The target was the pyocin activator protein PrtN from Gammaproteobacteria, possibly a single domain of it: MLARDLLYRYGPLLGQDELWRALGYMSLDGLRQAQARGTVPVHVFSLEKRRGKFALSRDVAHWLASQFLAPDQAVPT

The starting binder was an antibody Fv: VH: EVQLVESGGGLVQPKGSLKLSCATSGFFFKYNAMHWVRQAPGKDLEWVARINSKYNSYATYYAASVKDRITISRDDSQSMLYLEMNSLRSEDTAMYYCVREGIGIFGEYDYFWGQGTTLTVSS VL: EIQMTQTTSSLSASLGDRVTISCRASQDISNYLNWYQQQPDGAVKLLIYYASKLKSGVPSRFSGSGSGTDYSLTITNLEQEDIATYFCQQEGSDYDTFGGGTKLEIK

In silico complex, binder last:
Amino acid sequence: MLARDLLYRYGPLLGQDELWRALGYMSLDGLRQAQARGTVPVHVFSLEKRRGKFALSRDVAHWLASQFLAPDQAVPT
Amino acid sequence: EVQLVESGGGLVQPKGSLKLSCATSGFFFKYNAMHWVRQAPGKDLEWVARINSKYNSYATYYAASVKDRITISRDDSQSMLYLEMNSLRSEDTAMYYCVREGIGIFGEYDYFWGQGTTLTVSS
Amino acid sequence: EIQMTQTTSSLSASLGDRVTISCRASQDISNYLNWYQQQPDGAVKLLIYYASKLKSGVPSRFSGSGSGTDYSLTITNLEQEDIATYFCQQEGSDYDTFGGGTKLEIK
């Protein structure tokens, strides 16, 4: 299960250094631009006292899975 | 296969109102920012509006030329994009395209365009 | 909002030629620039994104270049199917804008 693999490898959070690769952007700048425009496909947030931006590993896994399935096979949340 | 099918165009009187629709299929609509782009006969493409996904608070952006007269909206449960237009003017006569903004995936990026629907405002 | 200028509105060339279409932004857009092809029937497709990245399925005779405010689309070995209007579009801000387009005709 993709969500379980991401959780095991990275824990419950993906930091921006892993996040841009996992979402398929070409660079960290690509993620930053997408975030500024509001086109990132998952919720991206800051944590107090931690540098950078984060997303939930589960959310990234659900989005990735949705890219391999047709909409009539709806990806569960 | 991805499809964007615009509808709701037609002939409308000046100062009238109209709501355009874009029915989408073949992808998970809820993840994408969506646009309306128009082209008056024989003229340039003009970006009209964008609405971001729910993951970006459904934020909306409008071209200055149409601000305060139009509303972009979406219904993720029905995979529908809308453009509500009020106080129509002759310069709003155009082909209106629904456009899906791409999301980066494995180094790939894709803007996808519908076929368009024509709005004519009688002069 | 950022203005996009394509100073050449139409361009005639022969089959097999190389052509270059220019696009200038009113401010730095950091390579957040797309190139589109609009067929005579009105259909629009993406050719190039992020200034220079070729969309999958687009022939390699298309290429994009530039940075900052100055960008170009180059088409080599022109073919009949390249009769179209070519638009640039910036996405370096919250507002998206298009260039005025360059209509390509084959002599």
């Amino acid at each position: 299960m993709l969500a379980r693999d991401l959780l095991y490898r990275y824990g419950p959070l993906l930091g921006q250094d892993e996040l841009w690769r996992a979402l398929g952007y070409m660079s960290l700048d690509g993620l930053r631009q997408a975030q500024a425009r509001g086109t990132v496909p998952v919720h991206v947030f800051s944590l107090e006292k931690r540098r950078g931006k984060f997303a939930l590993s589960r959310d990234v896994a659900h989005w990735l899975a949705s890219q391999f399935l047709a909409p009539d096979q709806a990806v569960p949340t | 296969e991805v499809q964007l099918v615009e509808s709701g165009g037609g002939l409308v009187q000046p100062k009238g109102s109209l709501k355009l629709s874009c029915a989408t299929s073949g992808f998970f609509f809820k993840y994408n920012a969506m646009h309306w782009v128009r082209q008056a006969p024989g003229k340039d493409l003009e970006w009209v509006a964008r609405i971001n996904s729910k993951y970006n608070s459904y934020a909306t952006y409008y071209a200055a030329s149409v601000k305060d007269r139009i509303t972009i909206s979406r219904d993720d449960s029905q995979s529908m994009l809308y453009l509500e237009m009020n106080s129509l003017r002759s310069e709003d006569t155009a082909m209106y395209y629904c456009v899906r903004e791409g999301i980066g995936i494995f180094g790939e990026y894709d803007y996808f365009w519908g076929q368009g629907t024509t709005l004519t405002v009688s002069s | 909002e950022i203005q996009m200028t394509q100073t050449t509105s139409s361009l005639s060339a022969s089959l097999g030629d190389r052509v270059t279409i220019s696009c200038r932004a009113s401010q730095d857009i950091s390579n957040y620039l797309n190139w589109y092809q609009q067929q005579p029937d009105g259909a629009v497709k993406l050719l190039i994104y992020y200034a220079s990245k070729l969309k999958s399925g687009v022939p390699s005779r298309f290429s994009g270049s530039g940075s900052g405010t100055d960008y170009s689309l180059t088409i080599t070995n022109l073919e009949q199917e390249d009769i179209a209007t070519y638009f640039c579009q910036q996405e370096g801000s919250d507002y998206d804008t298009f260039g005025g387009g360059t209509k390509l005709e084959i002599k």

Binder residues carry H: or L: for the heavy or light chain, and target residues have no prefix. Numbering is sequential along each chain and follows no antibody scheme. All structures, and all judgments of whether binding rose, fell or held, were computed rather than measured.

The site took in helical residues, including Q33, R37, W63 and S66, and the loops around G24–S27, G38–H43 and L69–P71. At the start, H:F28 lay against S66 and the P71 loop, CDR-H2 met G38–V42, and H:E101 and L:D96 formed salt bridges with R37. Each round modified the working design, the best one up to that point.

Round 1 tried H:F27L in CDR-H1, where the phenylalanine only grazed P71. Next to the working design, the variant was predicted to bind far worse. It had no reliable pose. So faint a contact hardly explains the loss, and the ring may instead have supported the loop's shape.

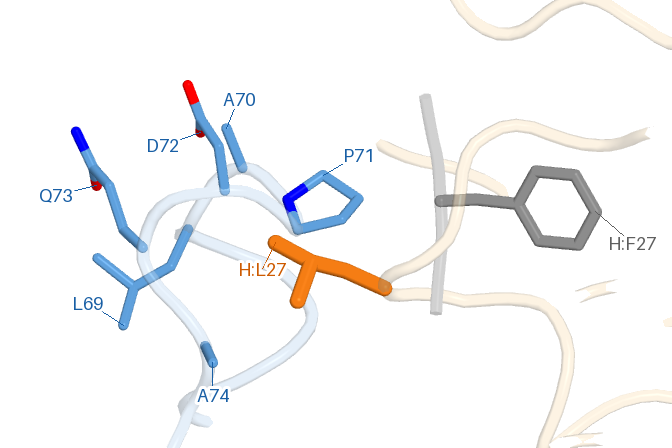
H:F27L near P71, laid onto the earlier pose, with the old side chain gray, the new one orange and target residues blue. Each close-up shows one of several predicted models, with close polar atoms joined by dashes; the text follows the consensus of the predictions, so the two can differ.

Round 2 tested H:Y31I+H:R50Y. The tyrosine had rested on P41 and W63, and the arginine had hydrogen-bonded to the R37 backbone despite their like charges. The computed verdict was greatly reduced binding. No dependable pose emerged, and either lost interaction could have mattered.

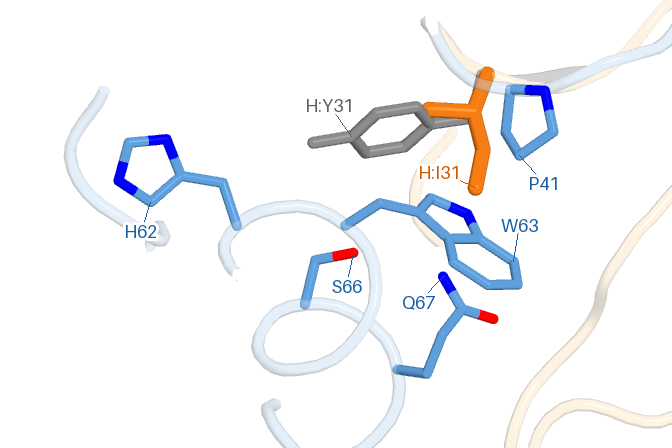
H:Y31I near P41 and W63, laid onto the earlier pose.

Round 3 combined H:Y31F+L:G92S, altering the same tyrosine and a CDR-L3 glycine that brushed Q33. This binder was predicted to underperform the working design. Its placement was uncertain. Phenylalanine keeps the ring, so the missing hydroxyl or the loss of glycine's flexibility may have been responsible.

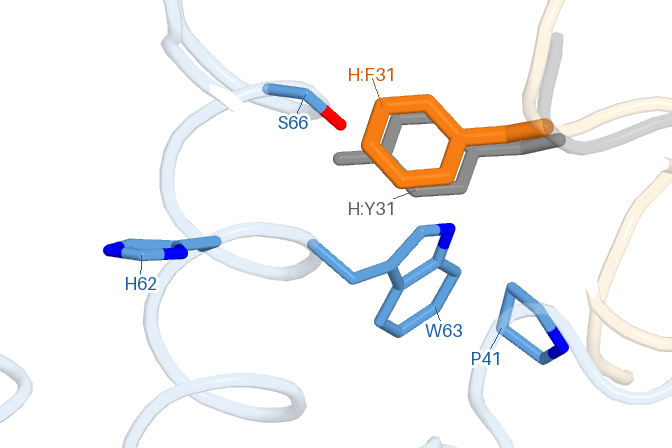
H:Y31F with P41, W63 and S66.

Round 4 paired H:Y31V+H:H35Q, again replacing the ring against P41 and W63, along with a histidine at the fringe of R37. With these in place, predicted binding fell. The pose was again unreliable. The pattern suggested that tyrosine suited H:31, although no variant changed it alone.

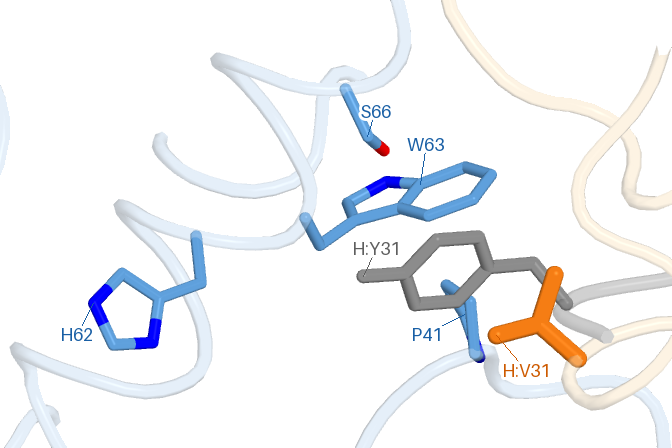
H:Y31V with P41, W63 and S66.

Round 5 brought H:Y55A+H:Y111I. H:Y55 had leaned on P41 and V42, while H:Y111 just reached R37. The pair's predicted standing was about level with the working design, and it was not kept. Alanine met V42 and H43, and isoleucine made no lasting contact, so neither ring seemed essential.

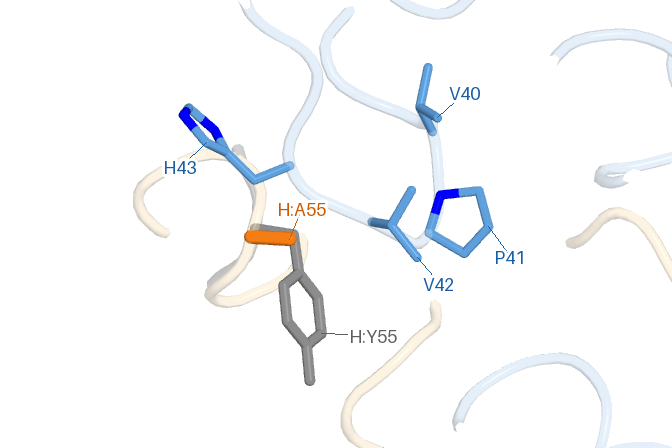
H:Y55A beside P41, V42 and H43.

Round 6 introduced H:G104Y+L:D96E, changing a CDR-H3 glycine that skimmed L23–Y25 and an aspartate paired with R37. Judged against the working design, they conferred no clear change in predicted binding. Glutamate preserved the salt bridge and tyrosine covered G24–M26, but the loss of a backbone hydrogen bond from H:I105 to G24 may have offset the added packing.

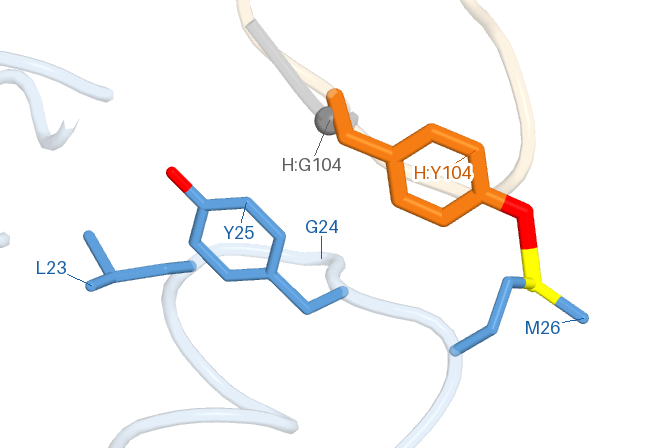
H:G104Y beside G24, Y25 and M26.

Round 7 made H:K30I+L:Y32N. The lysine had no stable contact, whereas the CDR-L1 tyrosine lay against Q33. Next to the working design, the variant was expected to bind worse. H:I30 stayed clear of the target, the smaller asparagine scarcely reached Q33, and CDR-H3 contacts rearranged. Lost aromatic packing was a plausible cause.

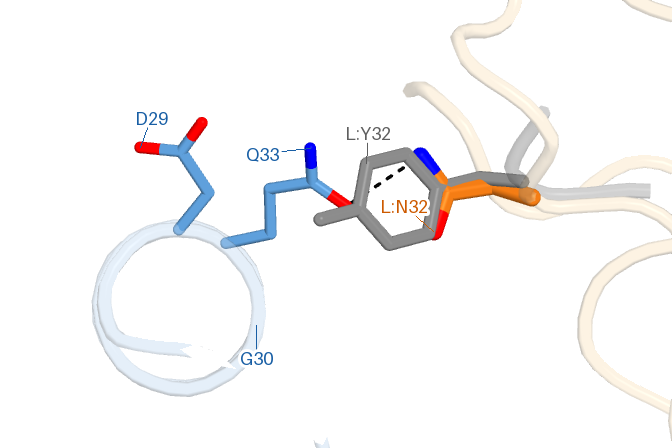
L:Y32N near G30 and Q33.

Round 8 tested H:N56R in CDR-H2, where asparagine sat against G38 and hydrogen-bonded to the backbone of G38 and V40. The verdict was much weaker predicted binding. No trustworthy pose was found. A short amide can pair closely with exposed backbone, and a long, charged arginine probably could not reproduce that fit.

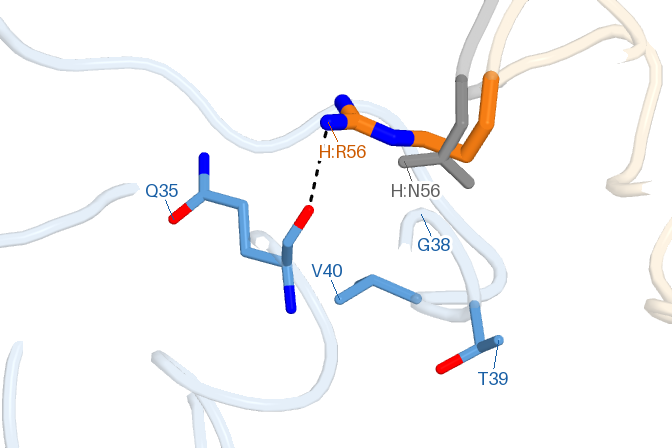
H:N56R with G38, T39 and V40.

Round 9 tried H:Y109I at a CDR-H3 position with no persistent target contact. This binder was predicted to outperform the working design and took its place. Isoleucine did not engage the target either, but H:Y31 gained S66, H:Y55 gained H43 and H:I103 gained Y25, while H:I105 lost its bond to G24 and H:F106 left F68. Similar shifts had appeared without benefit, so they did not explain the gain, which may have come from the loop's own conformation.

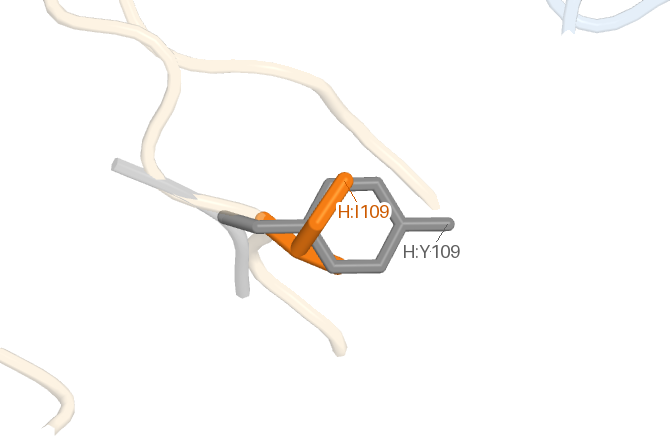
H:Y109I, with no target residue close enough to draw.

Round 10 combined H:Y55A+L:S93I. The tyrosine now spanned P41–H43, and the serine's backbone hydrogen-bonded to R37. With both in place, predicted binding rose, and they were carried forward. Alanine retained V42 and H43, isoleucine packed on A36, and L:G92 took over the backbone bond to R37, though L:E91 lost its bond to Q33. Nonpolar contact on the helix may have helped, but neither substitution was tested alone.

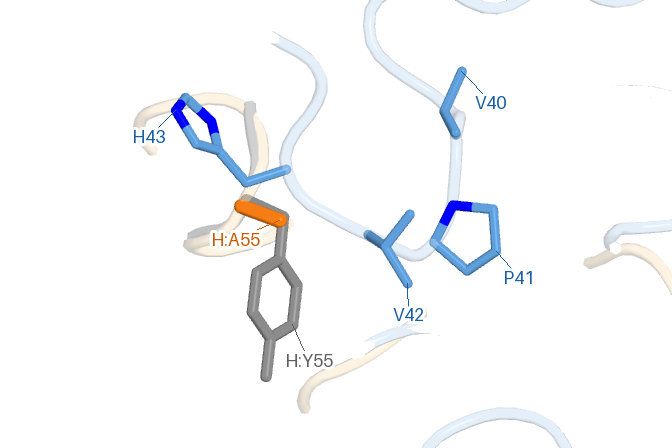
H:Y55A near V40, P41, V42 and H43.

Round 11 tested H:G26L+L:D96Y, replacing a glycine at the edge of P71 and the aspartate bridging to R37. The pair stood far below the working design in predicted binding. Leucine only brushed P71 and D72, while tyrosine packed against R37 and hydrogen-bonded to it without supplying a countercharge. The lost salt bridge or strain in CDR-H1 could have been the cause.

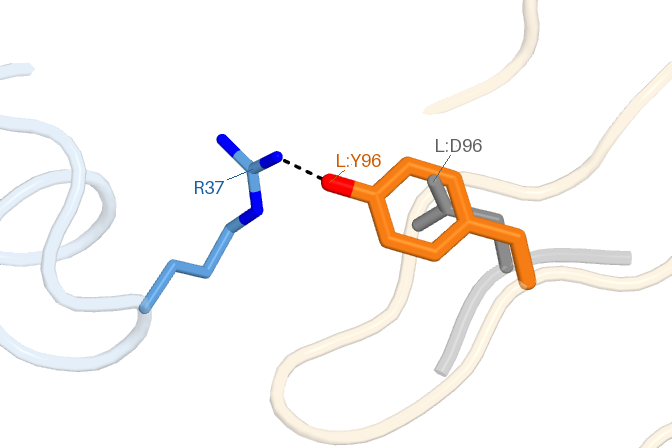
L:D96Y beside R37.

Round 12 made L:K55H in CDR-L2, where lysine had no regular contact with the target. Judged against the working design, it left computed binding about the same and was set aside. Histidine also stayed off the interface, which probably explained the tolerance, although hydrogen bonds appeared from L:Y32 to D29 and from L:E91 to Q33.

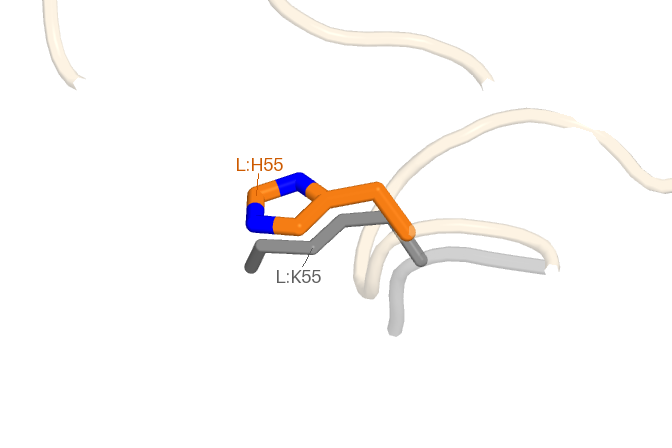
L:K55H, with no target residue within drawing range.

Round 13 paired L:Y50F+L:G92P. The tyrosine had covered M26, and the glycine's backbone had bonded to R37. Next to the working design, the variant was modelled as binding worse. Both contacts survived, but R37 lost a hydrogen bond from H:Y111 and packing from L:E91. Proline's rigidity may have disturbed CDR-L3, though the missing hydroxyl could also have contributed.

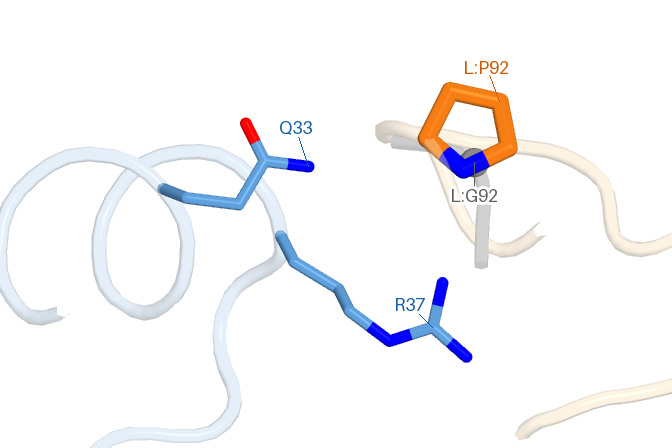
L:G92P near Q33 and R37.

Round 14 introduced H:S53Y+H:I103M. The serine had barely reached V40, and the isoleucine had nestled against Y25, P41 and W63. The computed verdict was sharply reduced binding. Tyrosine packed along T39–P41 and bonded to the backbone there, and methionine added L23. However, H:N56 lost its bond to V40, H:Y31 left P41 and H:E101 left T39, suggesting that the new side chains displaced better interactions.

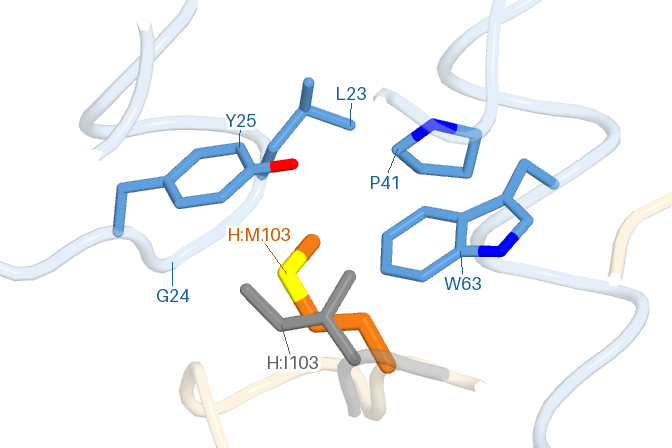
H:I103M among L23, Y25, P41 and W63.

Round 15 tried H:Y111I+L:I93F, changing a tyrosine hydrogen-bonded to R37 and the isoleucine on A36. This binder was predicted to roughly match the working design and was not adopted. The hydrogen bond vanished and L:K53 left M26, while phenylalanine reached both Q33 and A36. The gains and losses may have cancelled.

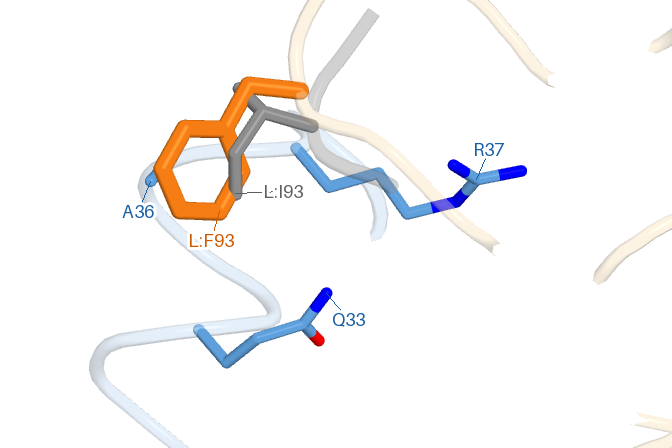
L:I93F with Q33, A36 and R37.

Round 16 tested H:I105L, where isoleucine lay against W63, L64, Q67 and F68. With leucine in place, predicted binding stayed about level, and the working design was retained. Leucine kept only Q67 and F68, so the exact branching seemed to matter little.

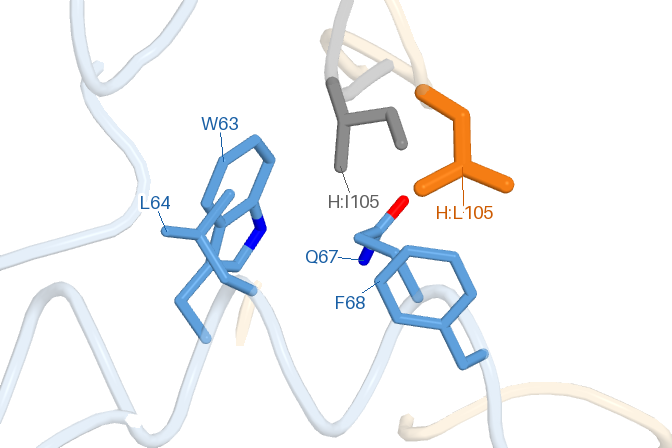
H:I105L near W63, L64, Q67 and F68.

Round 17 brought H:E101R+H:G107E in CDR-H3. The glutamate had bridged to R37 and rested on T39, and the glycine had shared a backbone hydrogen bond with G24. The pair stood above the working design in predicted binding and was kept. The pose shifted, with arginine still on T39 and the new glutamate packing on Y25 and bonding to the M26 backbone. H:F106 took over the G24 bond, H:I105 bonded to Q67 and L:Y32 to Q33, while H:Y31 left P41 and H:R50 moved away from R37. The new hydrogen bonds and relief of that charge repulsion may have outweighed the lost salt bridge, but the two substitutions were never separated.

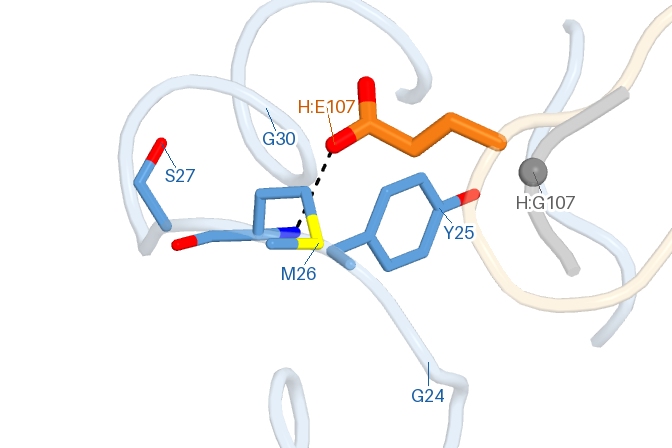
H:G107E near G24, Y25 and M26, with the old binder laid onto the new pose.

The best design overall carried H:Y55A+H:E101R+H:G107E+H:Y109I+L:S93I. It had a confidently modelled interface and was predicted to bind far better than the starting Fv.

Its sequence was: VH: EVQLVESGGGLVQPKGSLKLSCATSGFFFKYNAMHWVRQAPGKDLEWVARINSKANSYATYYAASVKDRITISRDDSQSMLYLEMNSLRSEDTAMYYCVRRGIGIFEEIDYFWGQGTTLTVSS VL: EIQMTQTTSSLSASLGDRVTISCRASQDISNYLNWYQQQPDGAVKLLIYYASKLKSGVPSRFSGSGSGTDYSLTITNLEQEDIATYFCQQEGIDYDTFGGGTKLEIK

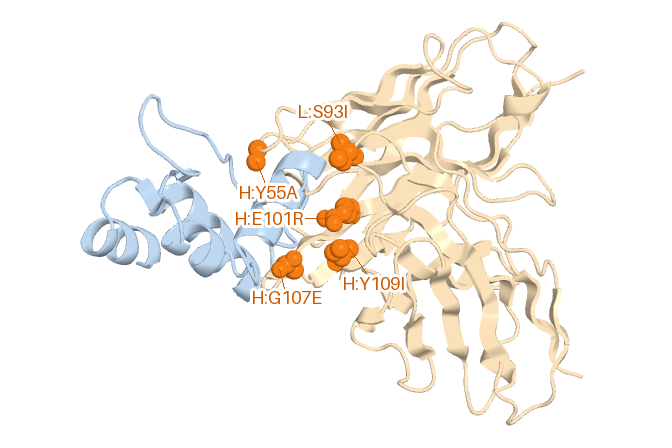
The final complex, with the target pale blue, the binder pale orange and side chains that differ from the start as orange spheres.

The predictions favored a binder that paired with this target's exposed loop backbone and covered the nonpolar surface nearby. That meant a short amide at H:56 for G38–V40, aromatic rings at H:28 and H:31 for the surface from W63 to P71, isoleucine at H:103 on P41, and tyrosine at L:32 on Q33. In CDR-H3, they favored isoleucine at H:109, and arginine at H:101 together with glutamate at H:107, which reached Y25 and M26. Alanine sufficed at H:55, alongside a hydrophobic L:93 against the helix bearing R37.

The clearest changes to avoid were leucine at H:27 and arginine at H:56. On the weaker evidence of paired substitutions, the predictions also disfavored replacing H:Y31, L:Y32 or L:G92, adding bulk at H:53, and removing the acid at L:96, although the final pose did not clearly retain its salt bridge.